# Fitting a minibinder to a HEPN domain-containing protein

How do you cover an oily patch that has charges all around it? This site on a HEPN domain-containing protein from the TACK group poses that problem: aromatic and aliphatic side chains on its helices lie among acids, bases and a polar loop. Below, variants of a 66-residue minibinder are each compared with the baseline, meaning the best design up to that step. All structures and binding outcomes here are predictions, with no affinity measurements behind them.

Target sequence: MAEEDVTLVTAEEILKYAEEEFEKAIKTRDVMLYRNAADKAFFSMVLAVNSYIYRKMNVTPKSHSERRSLLRKMNREDLRALYSDIMKTLHDEAFYEGVYNPKEAEYAIKQVKKMLEEFKKARATSARRQPHSLRVIDEHTIYTSRESPLPTGRA

Starting binder: MKIDKEKVGKAFKDAEGFLKDDEGLFENLRQLSEEQLEILKELLKEMSFAEAERYIKEAVKEYLEQ

Backbone model:
Amino acid sequence: MAEEDVTLVTAEEILKYAEEEFEKAIKTRDVMLYRNAADKAFFSMVLAVNSYIYRKMNVTPKSHSERRSLLRKMNREDLRALYSDIMKTLHDEAFYEGVYNPKEAEYAIKQVKKMLEEFKKARATSARRQPHSLRVIDEHTIYTSRESPLPTGRA
Amino acid sequence: MKIDKEKVGKAFKDAEGFLKDDEGLFENLRQLSEEQLEILKELLKEMSFAEAERYIKEAVKEYLEQ
């Protein structure tokens, strides 16, 4: 398959590991495994969103704020809101704060899976609705993950 | 998991620059090579992102010191 999106494929596989770990964590009441699963599912979403934004806007965002801002500019407020909800549930609450809420975490993980499936279909289907802004978000710098991630010199 | 630490160090040696940054490996993984992503995937079968980040940093440091 020409131009297979390795990042998106990797995100899908990481999500599979998260799902397996999540199920095991719930069954065994293993809090550390639960936190690990939540973090992996969240990272899977981040990778997938980066892939999606890059395909549509040729930009590689560096921060959660930038990713959400770009999704809004792409007229995907649904994805931006979902990103925020998933980040709160899986990253902030489950992973960092250790909040044990299996029903909410399971729902968030399913939403990540839905996002990834939509991104796969969007690649196979013709262009989405016309992007409202197809531009560099930060005119001072355009980050590439291969070089310096900081706009200022390295410190 | 059966990931050889030397293999990890070799695969990530080109990422040394941002591995030394305070931002952490996973904020910078967005443009990793297919090999690097595959290795990350294998590590995440057994450990958290924080643990994988530390493992990779250690592996790169050890590889470069040989």
């Amino acid at each position: 398959m020409a131009e297979e999106d390795v990042t998106l494929v990797t995100a899908e596989e990481i999500l599979k590991y998260a799902e397996e770990e999540f199920e095991k964590a719930i069954k065994t009441r293993d809090v550390m495994l639960y936190r690990n699963a939540a973090d992996k599912a969240f990272f899977s979403m981040v990778l997938a969103v980066n892939s999606y934004i890059y395909r549509k806007m040729n930009v590689t965002p560096k921060s959660h704020s930038e990713r959400r801002s770009l999704l809004r500019k792409m007229n995907r407020e649904d994805l931006r809101a979902l990103y925020s909800d998933i980040m709160k549930t899986l990253h902030d609450e489950a992973f960092y704060e250790g909040v044990y809420n299996p029903k909410e975490a399971e729902y968030a993980i399913k939403q990540v899976k839905k996002m990834l499936e939509e991104f796969k279909k969007a690649r196979a289907t013709s262009a989405r609705r016309q992007p409202h802004s197809l531009r560099v978000i930060d005119e001072h710098t355009i980050y590439t993950s291969r070089e310096s991630p900081l706009p200022t010199g390295r410190a | 998991m059966k990931i050889d630490k030397e293999k990890v160090g070799k695969a990530f040696k080109d990422a040394e620059g941002f591995l030394k940054d305070d931002e952490g490996l996973f904020e910078n993984l967005r443009q990793l090579s297919e090999e690097q992503l595959e290795i990350l995937k294998e590590l995440l079968k057994e450990m958290s992102f924080a643990e994988a980040e530390r493992y990779i940093k250690e592996a790169v440091k050890e590889y470069l010191e040989q």

## Step 1: L40I

Binder Leu40 sat in helix 3. Its contacts were unknown, because the starting design could not be placed reliably on the target. With isoleucine, predicted binding was much stronger, and this became the baseline. Ile40 rested against target Phe43 in a now well-defined complex. The two side chains are isomers, so shape probably made the difference.

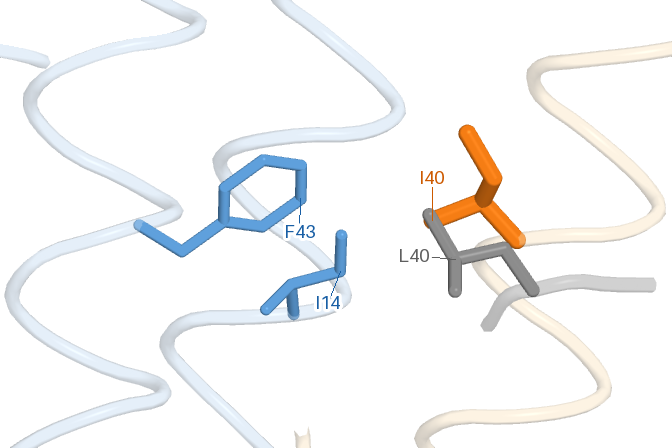
L40I with target Ile14 and Phe43, showing the old side chain in gray, the new in orange and target residues in blue. These views use one predicted model apiece and draw its polar contacts as dashes; the description keeps to bonds found in a majority of the models.

## Step 2: L37D, K41T, L44Y

In binder helix 3, Leu37 touched target Val6, Thr7, Thr10 and Leu47. Lys41 lay against target Thr10 and Tyr17 and formed a salt bridge with Glu13. Leu44 met target Ile14, Phe43 and Lys40, with a backbone hydrogen bond to the last.

The combination was predicted to be severely damaging and was dropped. No reliable binding mode remained. A buried carboxylate, a lost salt bridge or an oversized ring could each have been responsible.

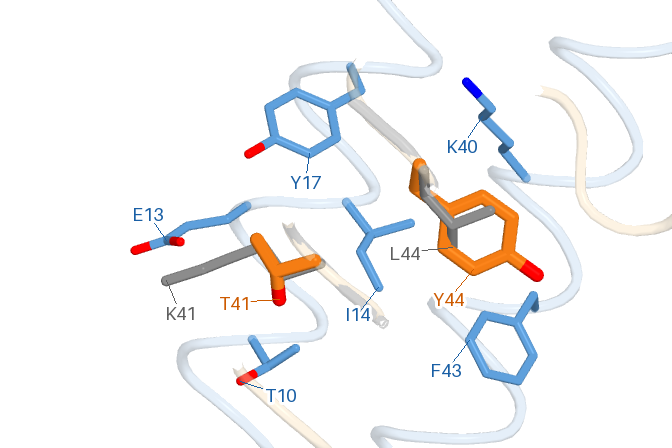
L44Y and K41T overlaid on the earlier pose, with target Thr10, Glu13, Ile14, Tyr17, Lys40 and Phe43.

## Step 3: S48D

Binder Ser48, in the loop after helix 3, contacted target Asn36. Aspartate was expected to hurt badly, so serine stayed. The complex became uncertain, perhaps because the larger, charged group fitted poorly or was repelled by target Asp39.

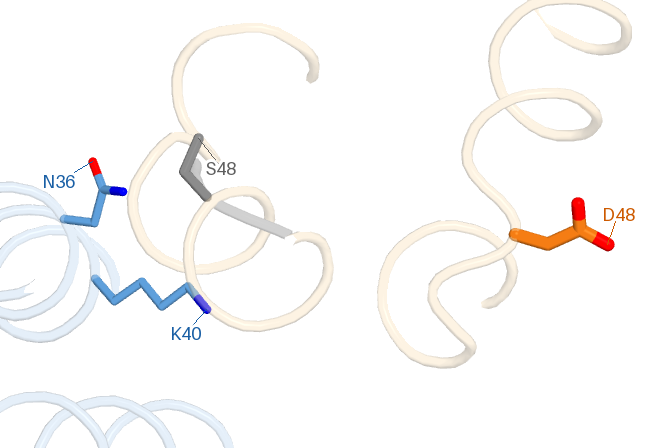
S48D overlaid on the earlier pose, with target Asn36 and Lys40.

## Step 4: R30Y, L44N, F49E

Binder loop residue Arg30 lay against the like-charged target Lys62. Leu44 covered target Ile14, Lys40 and Phe43, while Phe49 in binder helix 4 met target Asp39 and Phe43.

The set was computed to be highly unfavorable and was discarded. The binder had no dependable placement, plausibly because two hydrophobic partners of Phe43 had turned polar. Any separate effect of R30Y was hidden.

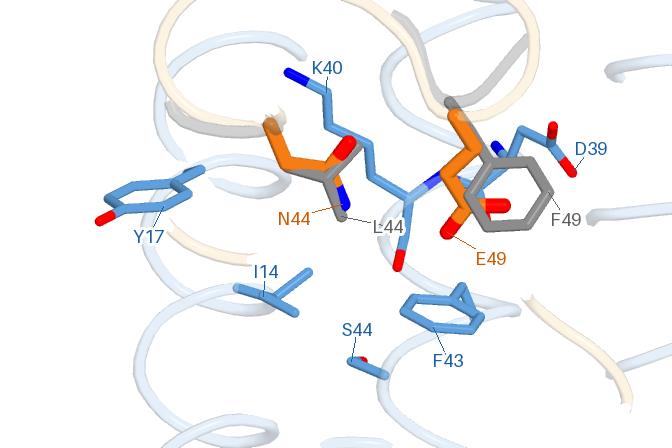
L44N and F49E overlaid on the earlier pose, near target Ile14, Asp39, Lys40 and Phe43.

## Step 5: E34V, L37P, K41R

Along binder helix 3, Glu34 touched target Val6, Leu37 sat between target Val6, Thr7, Thr10 and Leu47, and Lys41 paired with target Glu13. Predicted binding was weaker with these mutations, and the baseline stood.

The binder shifted. Val34 only grazed target Thr7, Pro37 kept just Val6, and Arg41 retained the salt bridge and hydrogen-bonded to target Thr10 but left Tyr17. Binder Glu27 gained a salt bridge to target Arg67, while Ile40 lost target Phe43. Proline may have distorted the helix, though it was not tested alone.

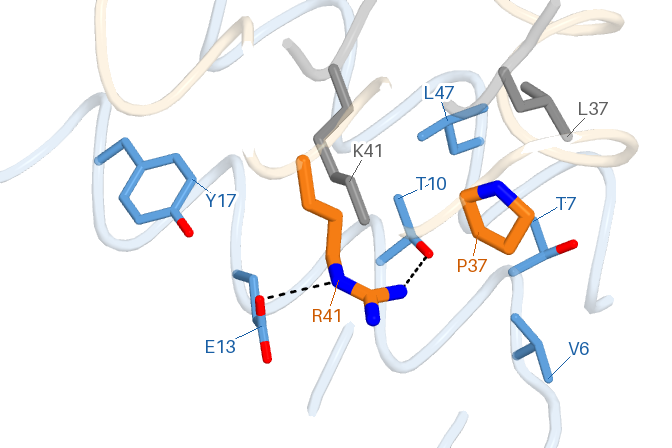
K41R and L37P with target Val6, Thr7, Thr10, Glu13, Tyr17 and Leu47.

## Step 6: I40R

Binder Ile40 leaned on target Phe43. Arginine was expected to reduce affinity sharply and was not kept. No clear pose survived, probably because a charge is costly to strip of water at a nonpolar contact.

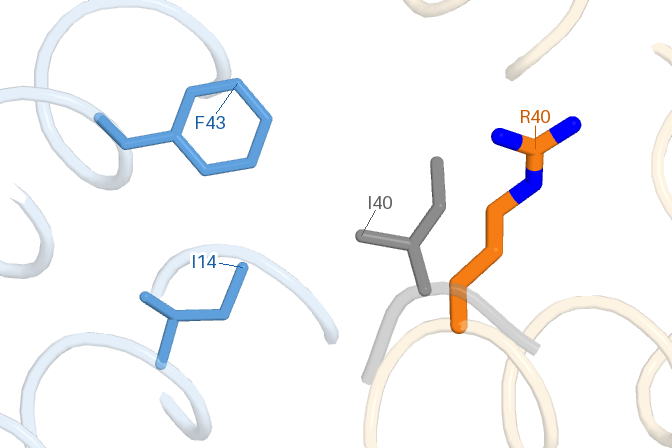
I40R with target Ile14 and Phe43.

## Step 7: R30G

Binder Arg30 held its positive charge against target Lys62. Glycine was predicted to be advantageous and joined L40I in the baseline. Gly30 just brushed target Asn50 and Thr60. Relief of repulsion is a likely reason, and glycine's small size and backbone freedom may also have suited the loop.

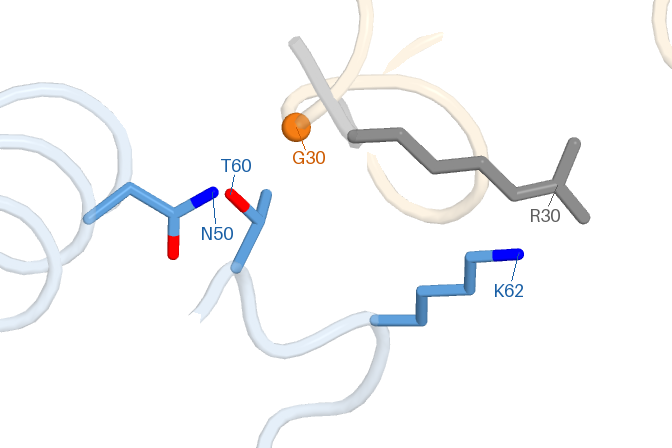
R30G with target Asn50, Thr60 and Lys62.

## Step 8: F26L, E27Y, F49Y

In the same binder loop, Phe26 contacted target Phe42, Phe43, Val46, His64 and His91, whereas Glu27 hardly reached target Lys62. Binder Phe49 lay on target Asp39 and Phe43. Together the mutations were computed to be favorable, and all three were carried forward.

Leu26 kept only Phe43. Tyr27 took over the aromatic role against target Phe43, Val46 and His64, with backbone hydrogen bonds to Asn50 and Arg67. Tyr49 kept the old partners. Binder Asn28 gained contact with target Lys62 and a hydrogen bond to Arg67, while binder Leu29 left Phe43 and Val46. The loop may have been better anchored, but no single mutation can take the credit.

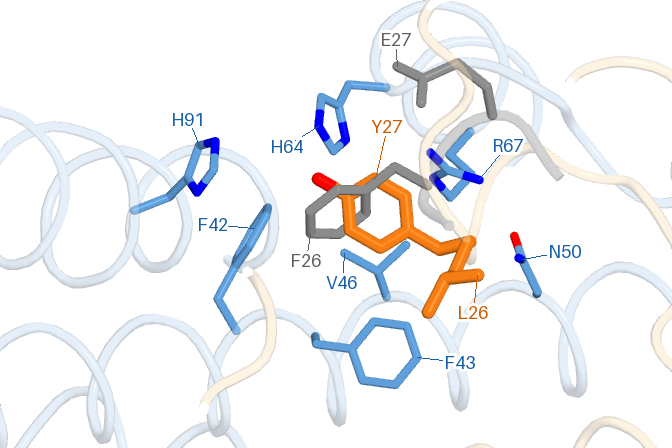
F26L and E27Y with target Phe42, Phe43, Val46, Asn50, His64, Arg67 and His91.

## Step 9: I40K

Binder Ile40 still contacted target Phe43. With lysine, predicted binding was far weaker, so isoleucine remained. As with arginine, the binder could not be placed reliably, suggesting that this contact tolerates a long, positive side chain poorly.

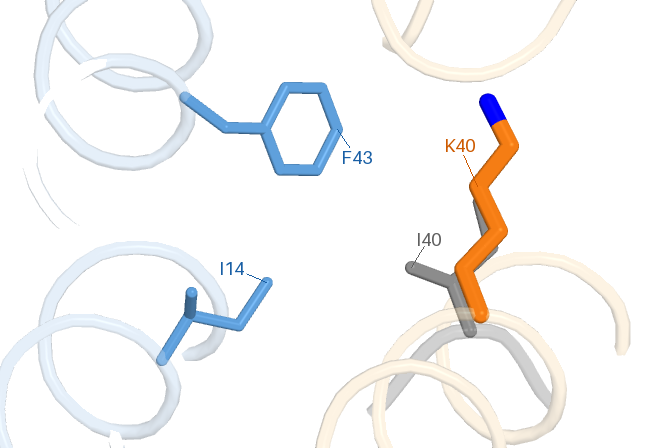
I40K with target Ile14 and Phe43.

## Step 10: N28K, G30N, Y49Q

Binder Asn28 touched target Lys62 and hydrogen-bonded to Arg67 and the Ser63 backbone. Gly30 skimmed target Thr60 and Lys62, and Tyr49 met target Asp39 and Phe43. This variant was expected to hurt greatly and was set aside.

In a shifted pose, Lys28 scarcely reached Lys62, and Gln49 kept the old partners. Asn30 met target Asn50 and hydrogen-bonded to the backbone of Thr60 and Pro61. Those new bonds apparently could not offset losing Asn28's bonds, the aromatic ring or the glycine.

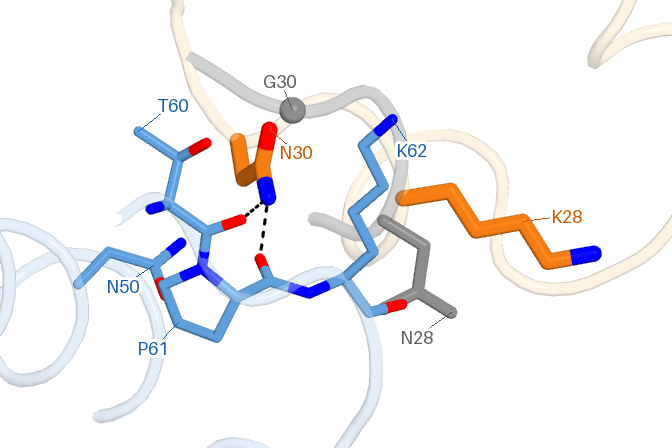
G30N and N28K with target Asn50, Thr60, Pro61 and Lys62, the old binder overlaid on the new pose.

## Step 11: E16Q

Glu16, in binder helix 2, had no consistent target contact. Glutamine was predicted to be tolerated, with essentially no change, and the baseline kept glutamate. Gln16 made no lasting contact either, which probably explains why the charge mattered little.

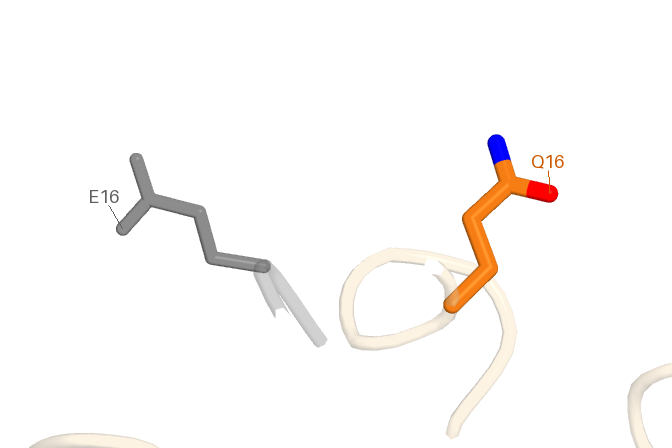
E16Q, the old binder overlaid on the new pose, with no target residue close enough to draw.

## Step 12: G30N

Binder Gly30 lightly touched target Thr60 and Lys62. Asparagine alone was computed to be unfavorable, and glycine stayed. Asn30 merely grazed Thr60, without the hydrogen bonds of step 10, so it may have constrained the loop for no return.

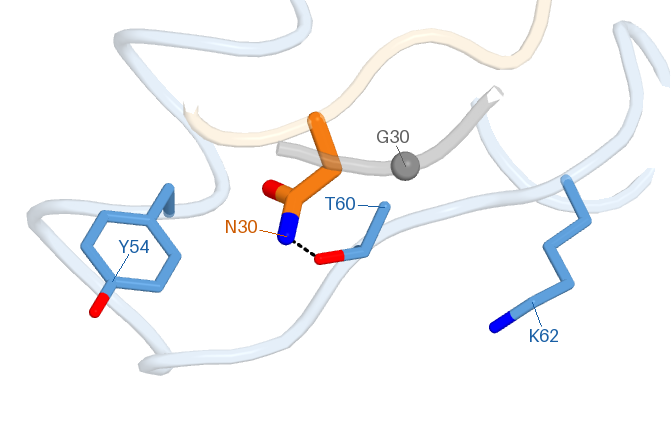
G30N with target Tyr54, Thr60 and Lys62.

## Step 13: Y27E, N28Y, M47W

Binder Tyr27 covered target Phe43, Val46 and His64, and Asn28 bonded to target Ser63 and Arg67. Met47, in the binder loop after helix 3, made a backbone hydrogen bond to target Lys40. These mutations were expected to reduce affinity and were not adopted.

The pose moved, leaving Glu27 against target Lys62 and Tyr28 without a steady partner. Trp47 preserved the backbone bond. Binder Leu26 picked up target Val46, and binder Gln31 traded target Tyr54 for Thr60. Lost anchoring at positions 27 and 28 seems the likeliest cause, although neither was isolated.

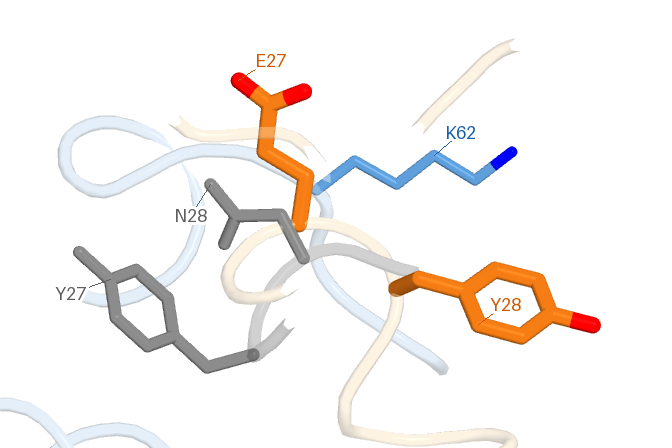
Y27E and N28Y with target Lys62, the old binder overlaid on the new pose.

## Step 14: L37I

Binder Leu37 nestled among target Val6, Thr7, Thr10 and Leu47. Isoleucine was predicted to be very damaging, so leucine was retained. No trustworthy pose remained to explain why, but branching nearer the backbone may have fitted poorly. The same swap was expected to help at position 40, so even a conservative mutation depends on its surroundings.

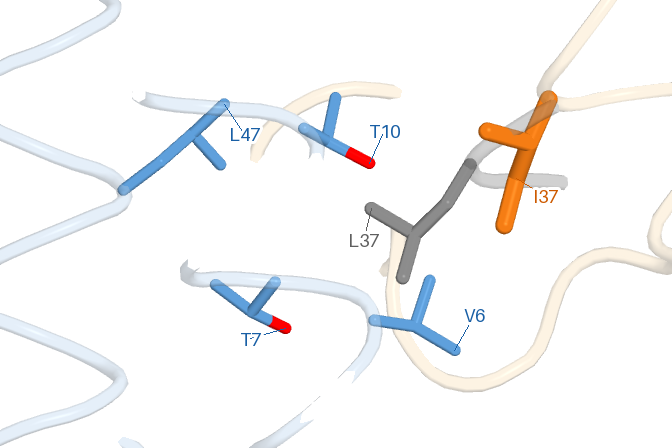
L37I with target Val6, Thr7, Thr10 and Leu47.

## Step 15: G30Q

Binder Gly30 sat at the edge of target Thr60 and Lys62. Glutamine gave weaker predicted binding and was dropped. Gln30 made the same faint contacts. Binder Tyr27 gained target Phe42, but Asn28 lost its hydrogen bond to target Arg67, suggesting that the side chain disturbed its loop neighbors.

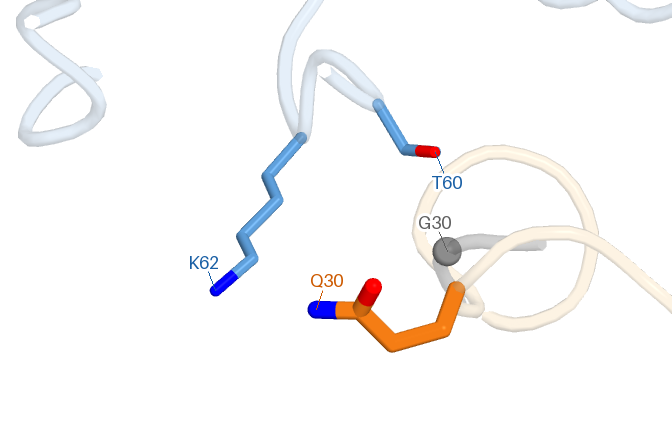
G30Q with target Thr60 and Lys62, the old binder overlaid on the new pose.

## Step 16: G30K

Lysine replaced binder Gly30, which had made glancing contact with target Thr60 and Lys62. It was computed to be strongly unfavorable, and the baseline held. Lys30 only brushed Thr60. Binder Tyr27 and Asn28 lost their hydrogen bonds to target Asn50 and Arg67, respectively, and binder Leu37 lost target Leu47. Positive charge near Lys62 probably added to the cost of having a side chain here.

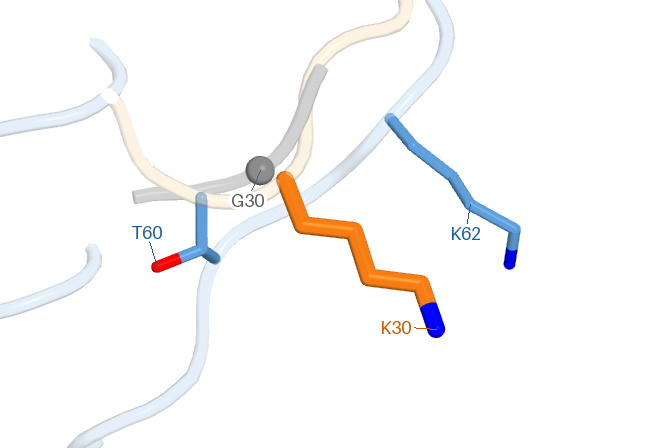
G30K with target Thr60 and Lys62.

## What this target wants

The best design carried F26L, E27Y, R30G, L40I and F49Y. Its interface was modelled with confidence, and its predicted binding was much stronger than that of the start.

Final binder: MKIDKEKVGKAFKDAEGFLKDDEGLLYNLGQLSEEQLEIIKELLKEMSYAEAERYIKEAVKEYLEQ

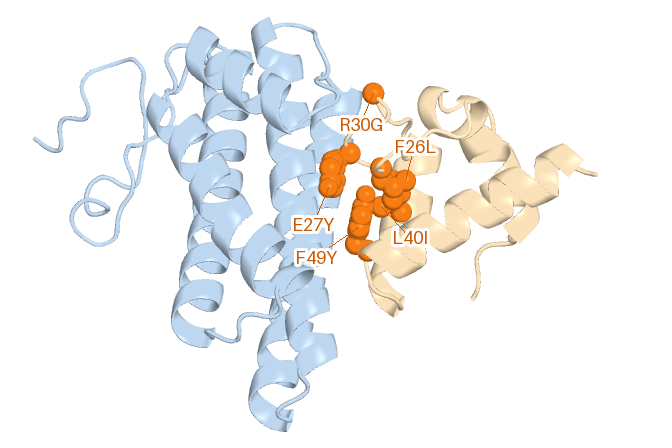
The whole final complex, with the target pale blue, the binder pale orange and side chains that differ from the start as orange spheres.

The predictions favor surrounding target Phe43 with nonpolar and aromatic side chains: binder Leu26, Tyr27, Ile40, Leu44 and Tyr49. Shape matters in helix 3, with isoleucine preferred at 40 and leucine at 37. In the binder loops, they favor glycine at 30 and serine over aspartate at 48. Asn28 hydrogen-bonding to target Ser63 and Arg67, and Lys41 pairing with target Glu13, also look worth keeping, though these positions, like 26, 27, 44 and 49, were only changed in combinations.

The predictions argue against positive charge at binder positions 30 and 40, and against even neutral amides at 30. Less directly, they disfavor proline at 37 and polar replacements for the hydrophobic contacts.